# A nanobody against a thiamine-binding protein domain

A lysine on one strand of the target sits amid the nanobody's contacts, met by an isoleucine, a glutamate and aromatic rings. The target is a thiamine-binding protein domain-containing protein, and the site extends from this strand to nearby loops and helices. All structures and binding effects here are computed estimates that still need experimental confirmation.

Target sequence: MNHKHIINMGIQIVPKSKNLDSYHLVDKAIEVIQKSGVKYVVTPFETVMEGEQKELMEIAQKAQEAVLNAGADEVLVYYRMQIRKTKDVWIMDKIEKYTP

Starting nanobody: QVQLQESGGGLVQAGGSLRLSCTTSGFTISTSILSWFRQAPGEEREFVGEIYAGGKYTRYADSVKGRFTISRDNAKNTFYLQMNSLKTEDTAVYYCARFRNGVNSPNALGYFDPWGQGTQVTVSS

A model of the two together, with the target as the first chain:
């Protein structure tokens, strides 16, 4: 099965460091996502990206590495994916359901 | 200062074609997510289509799939809406807008800034 459809992928990175602020470390992950040019929305708990799964996984790996490189001793990473077999998944469809 | 300006609207017969342009300034279009919307009289603005950064993906409303195509020309800082097989229900003011990554809004239109001023497309029978 060739899954070239657009998916939504949430990523939550929880950095652990003895001396560094976790919000600063998370900002390093967001910078990677921002520079990738991928469509995304930031929520209080996760960043939701939209694109082809292979591209999103590559961005996620770079975001994890950036947090470790910035000084995190450990990262706890959670992925959440919505994948449809024959249809694209759009962030804006989810938002439009709750707008008047 | 970031700005968008639509052009290329006009009167066209049903079944015809028209190409709209969105000329941009103050940002790099190759790394931006750009959308077309339209608004018929008395209706809310509706999504028409979107081109992702790098041009990797395009997305279209079901009502225009197969008839409309979005493209861009990075050298001219312009992106386009090619409209083919036009129908009278395509009559509307067409807007281009930039999707703002990383914002959070209670409604879909709040994710876009800036907006163009709009260009009128009228499809006659």
């Amino acid at each position: 099965m060739n899954h070239k459809h657009i998916i939504n992928m949430g990523i939550q990175i929880v950095p652990k460091s003895k001396n560094l602020d976790s919000y600063h470390l998370v900002d390093k992950a967001i910078e990677v996502i921002q520079k990738s040019g991928v469509k995304y929305v930031v929520t209080p708990f996760e960043t939701v990206m939209e694109g082809e799964q292979k591209e999103l996984m590559e961005i996620a790996q770079k975001a994890q590495e950036a947090v470790l490189n910035a000084g995190a001793d450990e990262v706890l990473v959670y992925y959440r994916m919505q994948i449809r077999k024959t249809k694209d998944v759009w962030i804006m469809d989810k938002i439009e359901k709750y707008t008047p | 200062q970031v700005q968008l300006q639509e052009s290329g609207g006009g009167l066209v017969q049903a079944g015809g074609s028209l190409r709209l342009s969105c000329t941009t300034s103050g940002f790099t279009i190759s790394t931006s997510i750009l959308s077309w919307f339209r608004q018929a009289p008395g209706e809310e603005r509706e999504f028409v289509g979107e081109i992702y950064a790098g041009g990797k993906y395009t997305r279209y409303a079901d009502s225009v799939k197969g008839r409309f195509t979005i493209s861009r020309d990075n050298a001219k800082n312009t992106f386009y809406l090619q409209m083919n097989s036009l129908k009278t229900e395509d009559t509307a003011v067409y807007y281009c807008a930039r999707f703002r990554n990383g914002v959070n809004s209670p409604n879909a239109l709040g994710y876009f800034d800036p907006w163009g001023q709009g260009t009128q497309v009228t499809v006659s029978s």

Numbering is sequential along each chain and follows no antibody scheme, and the lysine is target K39. Every change is made to the binder, and each design is compared with the baseline, the best design so far.

## The CDR2 rim and the surroundings of target K39

The first change is K56R, at a CDR2 lysine that forms a salt bridge with target E55. If it is applied, predicted binding stays flat, and the baseline stands. Arginine keeps the bridge and adds hydrogen bonds to the backbone of target S36 and G37, so the shared positive charge may be what counts.

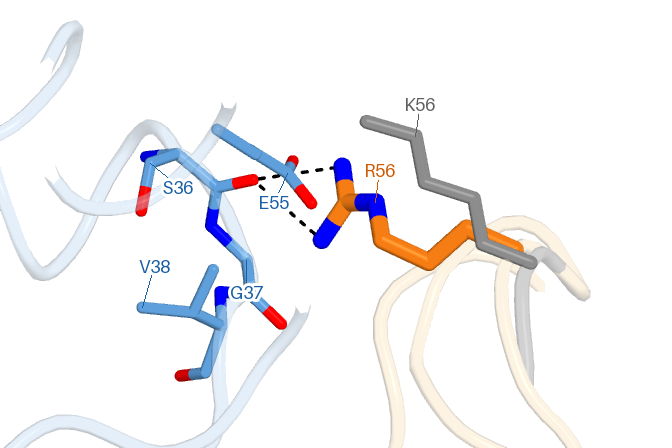
K56R beside target S36, G37, V38 and E55, with the old side chain gray, the new one orange and target residues blue. Here and below, any dashes link polar atoms that lie close in one sampled model; the text goes by what most predictions agree on, which may be fewer bonds.

In I33D+E50Y+N107Y, the CDR1 isoleucine rests against target K39, the CDR2 glutamate pairs with that lysine's charge, and the CDR3 asparagine contacts target T99. With these changes, computed binding comes out far weaker than the baseline. No reliable bound arrangement emerges, so contacts cannot explain the loss or assign it to one change.

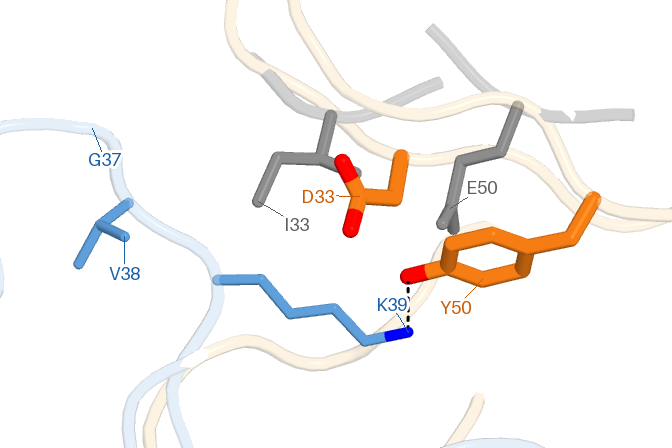
E50Y and I33D near target G37, V38 and K39.

## CDR3 and CDR2 across the helix and strand

A108Y replaces a CDR3 alanine lying against E96 in a target helix. With it, predicted binding improves, and this design becomes the baseline. The ring reaches target M92 as well as E96, and binder F112 also meets M92, while N107 leaves target T99. Fuller burial of the methionine is a likely reason.

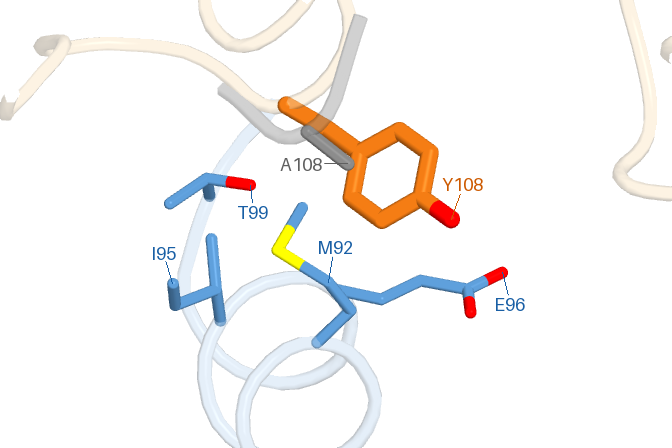
A108Y with target M92, I95, E96 and T99.

Y52G+K56R+F99Y spans CDR2 and CDR3. Y52 touches target K39 and W90 and hydrogen-bonds to target E50, K56 pairs with target E55, and F99 lies against target K39 and M92. The model suggests that the combination enhances recognition, and it is carried forward.

Y99 keeps the ring contacts and adds a hydrogen bond to the backbone of target Y40, R56 retains the salt bridge, and G52 makes no lasting contact. Binder G102 gains a backbone bond to target V42, and Y57 shifts from target G51 and E52 to W90. Better pairing with the strand may help, but no change can be credited alone.

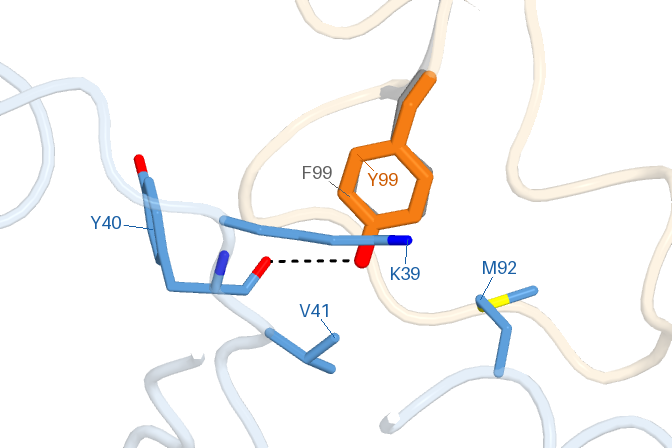
F99Y among target K39, Y40, V41 and M92.

N101V alters a CDR3 asparagine that hydrogen-bonds to the backbone of target V38 and Y40 and rests on K39 and Y40. It is predicted to render the binder far less potent. Valine retains only the contact with Y40, and the bond from binder G102 to target V42 also goes. The exposed backbone probably needs a polar partner.

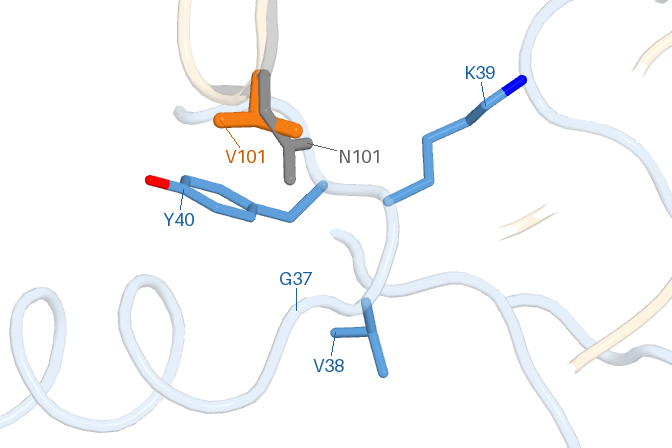
N101V beside target G37, V38, K39 and Y40.

In Y57H+N104V+Y108M, Y57 of CDR2 contacts target I6 and W90, N104 of CDR3 contacts target V41, and Y108 covers target M92 and E96. This design is expected to bind less avidly than the baseline. Histidine trades W90 for a hydrogen bond to target E52, valine only grazes the strand, and methionine keeps the tyrosine's partners. Looser packing is plausible, though the effects cannot be separated.

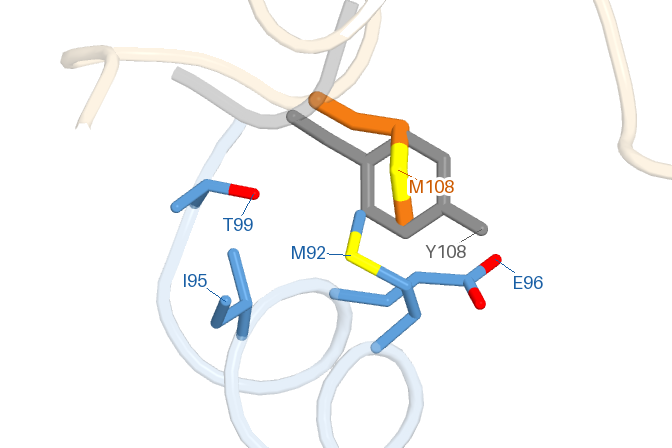
Y108M with target M92, I95, E96 and T99.

R56V+G102F+P106G involves the arginine bridging to target E55, a CDR3 glycine whose backbone pairs with target Y40 and V42, and a CDR3 proline skimming target T99 and P100. If these changes are applied, predicted binding drops sharply. The salt bridge and backbone pairing both disappear, leaving each new residue in only faint contact. Either loss could contribute, as could a more flexible loop.

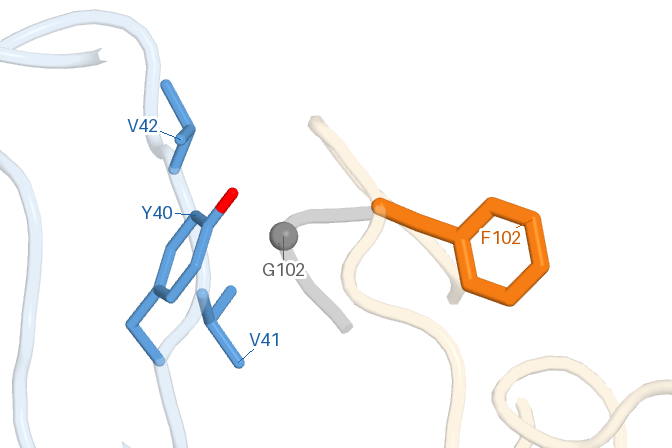
G102F beside target Y40, V41 and V42.

## Charge pairs and the strand's backbone

E50L replaces the binder glutamate that pairs with target K39 but also lies near the like-charged target E50. With leucine, modelled binding comes out far weaker. The new side chain hardly reaches K39, suggesting that the salt bridge is worth more than any relief from repulsion.

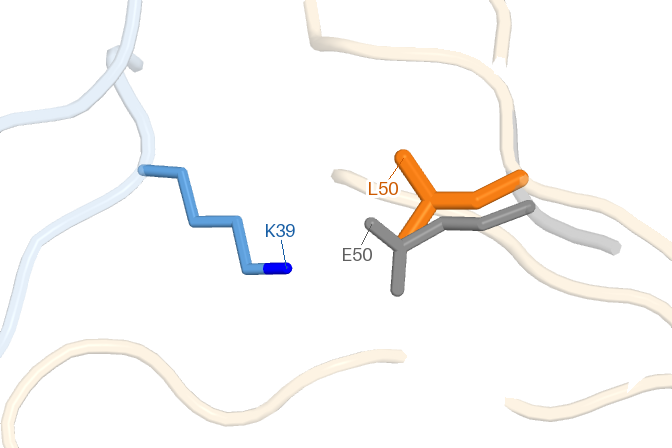
Binder E50L next to target K39.

G102R is a lone change at the glycine paired with target Y40 and V42. With it, predicted binding weakens. Arginine only brushes target V41 and V42, the backbone pairing is gone, and binder N101 loses its bond to target V38. A large side chain seems to keep the loop from lying along the strand.

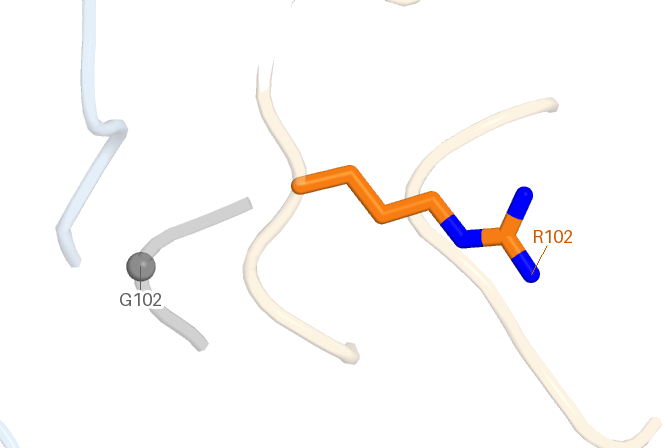
G102R, with the old binder laid onto the new pose and no target residue near enough to draw.

R56N changes the arginine that bonds to the backbone of target S36, lies over G37 and V38, and pairs with E55. The model suggests that it hinders recognition. The shorter, neutral asparagine scarcely meets E55, which points to a need for charge, reach or both.

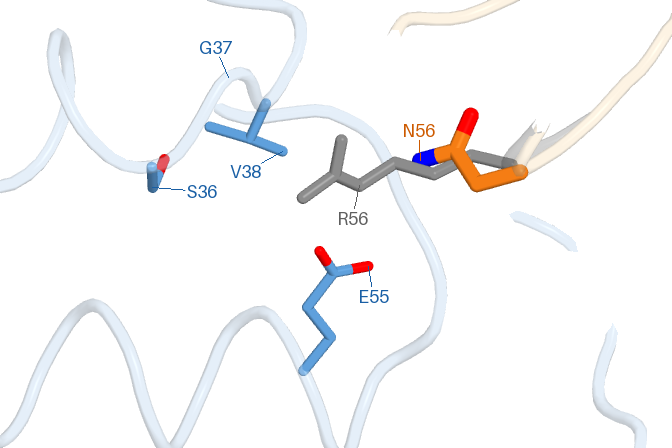
R56N with target S36, G37, V38 and E55.

G102M returns to the glycine bonded to target Y40 and V42. It is predicted to leave the binder less potent. Methionine finds contacts with target I30 and Y40, but the backbone pairing is lost, as with arginine. The common problem is more likely bulk or backbone geometry than charge.

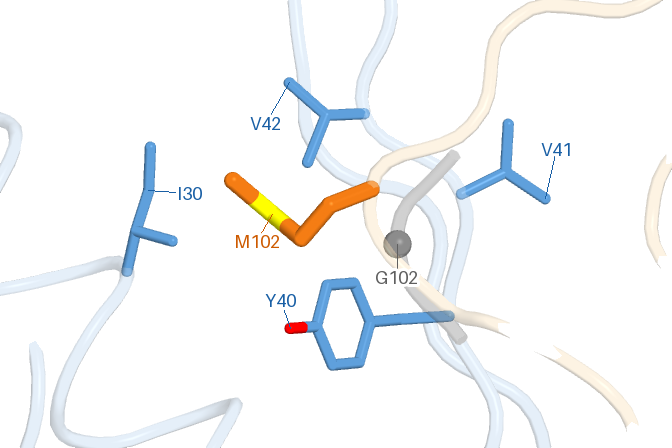
G102M near target I30, Y40, V41 and V42.

N101D puts a carboxylate in place of the amide that bonds to target V38 and Y40. This design is expected to bind less avidly than the baseline. Aspartate still touches Y40 but loses the hydrogen bonds. Its side chain, like valine's, lacks a hydrogen-bond donor, which may be why a similar shape is not enough.

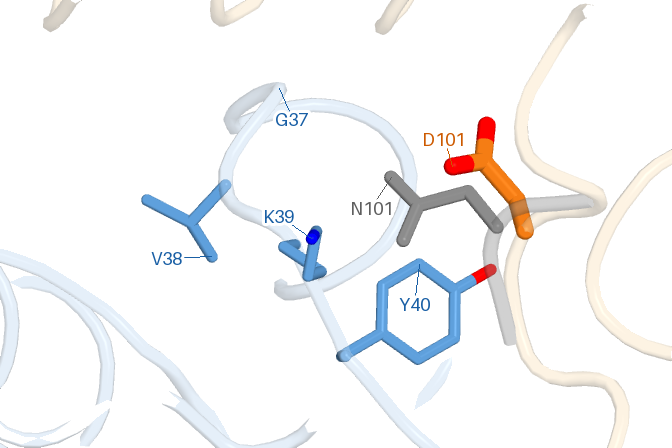
N101D beside target G37, V38, K39 and Y40.

## The CDR2 loop

G52A adds a methyl group where glycine has no persistent target contact. If it is applied, predicted binding goes up, and the design becomes the baseline. Alanine makes no lasting contact either, but binder Y57 now rests against target E50 and hydrogen-bonds to it. The effect looks indirect, perhaps through a steadier loop.

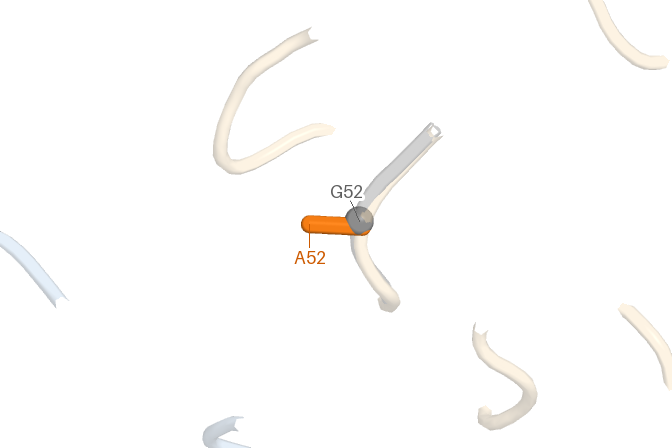
G52A, with no target residue near enough to draw.

R56M replaces an arginine that now bonds to the backbone of target S36 and G37 while pairing with E55. With it, computed binding comes out weaker. Methionine is long but uncharged, and it only skims target G37, V38 and E55. Alongside the lysine and asparagine results, this suggests that positive charge matters beyond length.

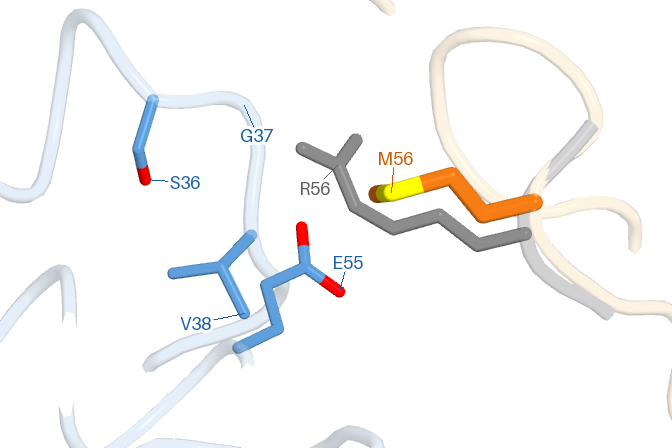
R56M with target S36, G37, V38 and E55.

Y57I changes the tyrosine that lies against target I6, E50 and W90 and hydrogen-bonds to that glutamate. With isoleucine, predicted binding weakens. Contacts with I6 and W90 survive, but those with target E50 do not, and binder R56 loses its bond to target S36. Isoleucine appears to fill only the hydrophobic part of the role.

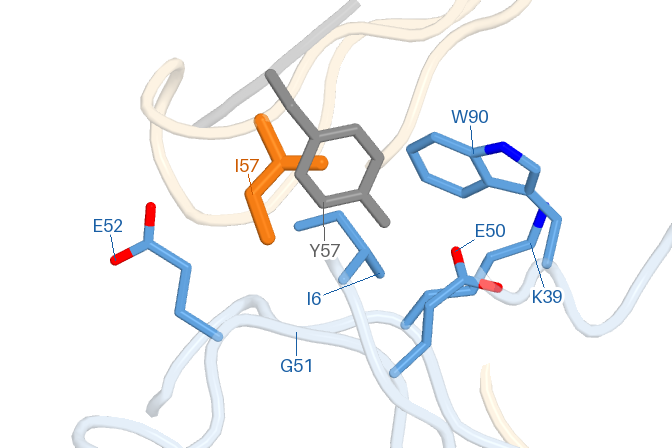
Y57I among target I6, K39, E50, G51, E52 and W90.

Y57A puts a methyl group in the same spot between target I6, E50 and W90. The model suggests that it greatly hinders recognition. Only a glancing contact with I6 remains, so the larger penalty probably reflects losing the hydrophobic packing as well as the hydrogen bond.

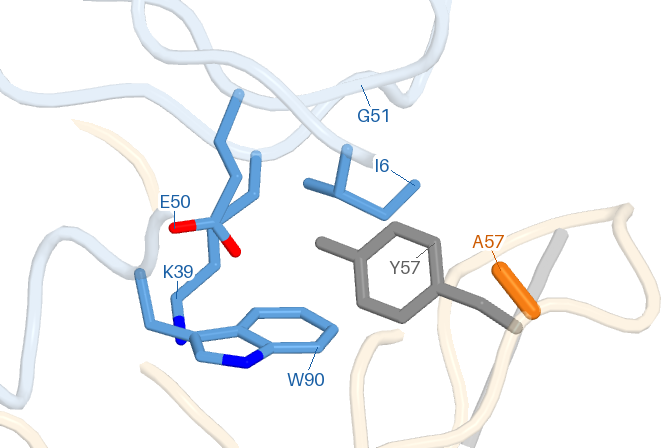
Y57A among target I6, K39, E50, G51 and W90.

## CDR3 and the target's C-terminal region

N107V alters an asparagine in marginal contact with target T99 and P100. It is predicted to leave the binder about equally potent, so the baseline stands. Valine sits just as loosely, and although binder Y108 gains contacts with the same target residues, position 107 seems peripheral.

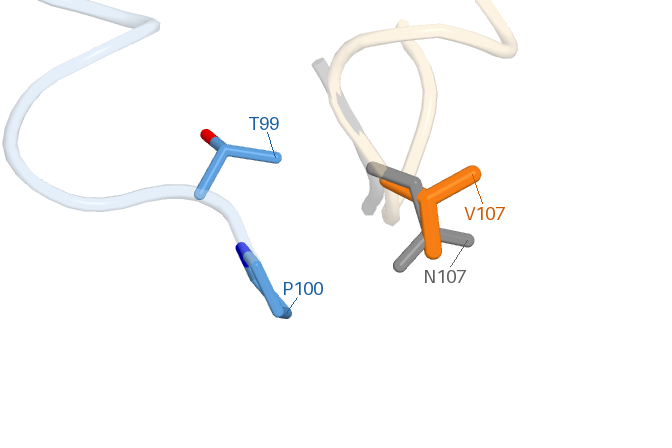
N107V near target T99 and P100.

Y99V+Y108N+Y111F changes tyrosines that all contact target M92. Y99 also engages target K39 and Y40, Y108 meets target I95, E96 and T99, and Y111 touches I95. This design is expected to bind far less avidly. F111 keeps its packing, whereas V99 hardly reaches K39, N108 has no stable contact, and binder F112 leaves M92. The lost rings are the likelier cause, though the design isolates none of the changes.

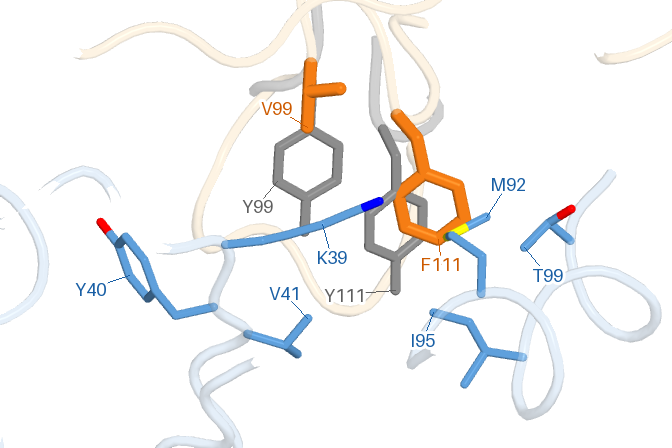
Y111F and Y99V with target K39, Y40, V41, M92, I95 and T99.

## The whole interface

The best design of the series is Y52A+K56R+F99Y+A108Y, which is predicted to bind far better than the start.

Final sequence: QVQLQESGGGLVQAGGSLRLSCTTSGFTISTSILSWFRQAPGEEREFVGEIAAGGRYTRYADSVKGRFTISRDNAKNTFYLQMNSLKTEDTAVYYCARYRNGVNSPNYLGYFDPWGQGTQVTVSS

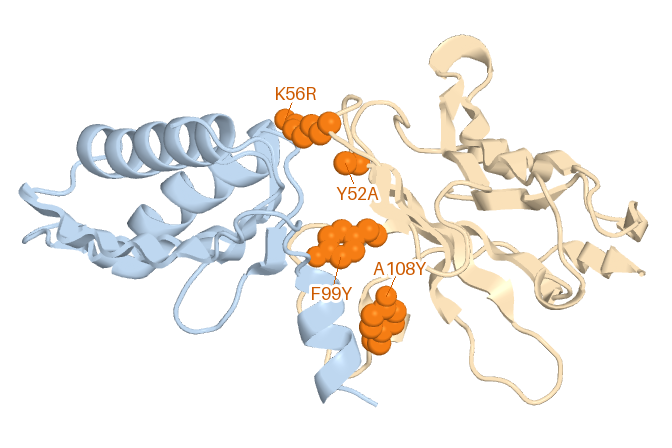
The final complex, with the target pale blue, the binder pale orange and side chains that differ from the start as orange spheres.

Along the target strand, the predictions favor a binder that satisfies the backbone, with asparagine at 101, glycine at 102 and probably tyrosine at 99. Target K39 is best met by glutamate at binder position 50, with I33 and Y99 packed alongside. On the helix, an aromatic residue at 108 is favored, joining binder Y111 and F112 around target M92.

In CDR2, they favor a long, positive side chain at 56 for target E55, tyrosine at 57 for target I6, E50 and W90, and alanine over glycine at 52. Binder R59 pairs with target D93 but is never varied, and position 107 accepts asparagine or valine. The predictions argue against removing the charge at 50 or 56, shrinking 57, replacing the amide at 101, or adding bulk at 102.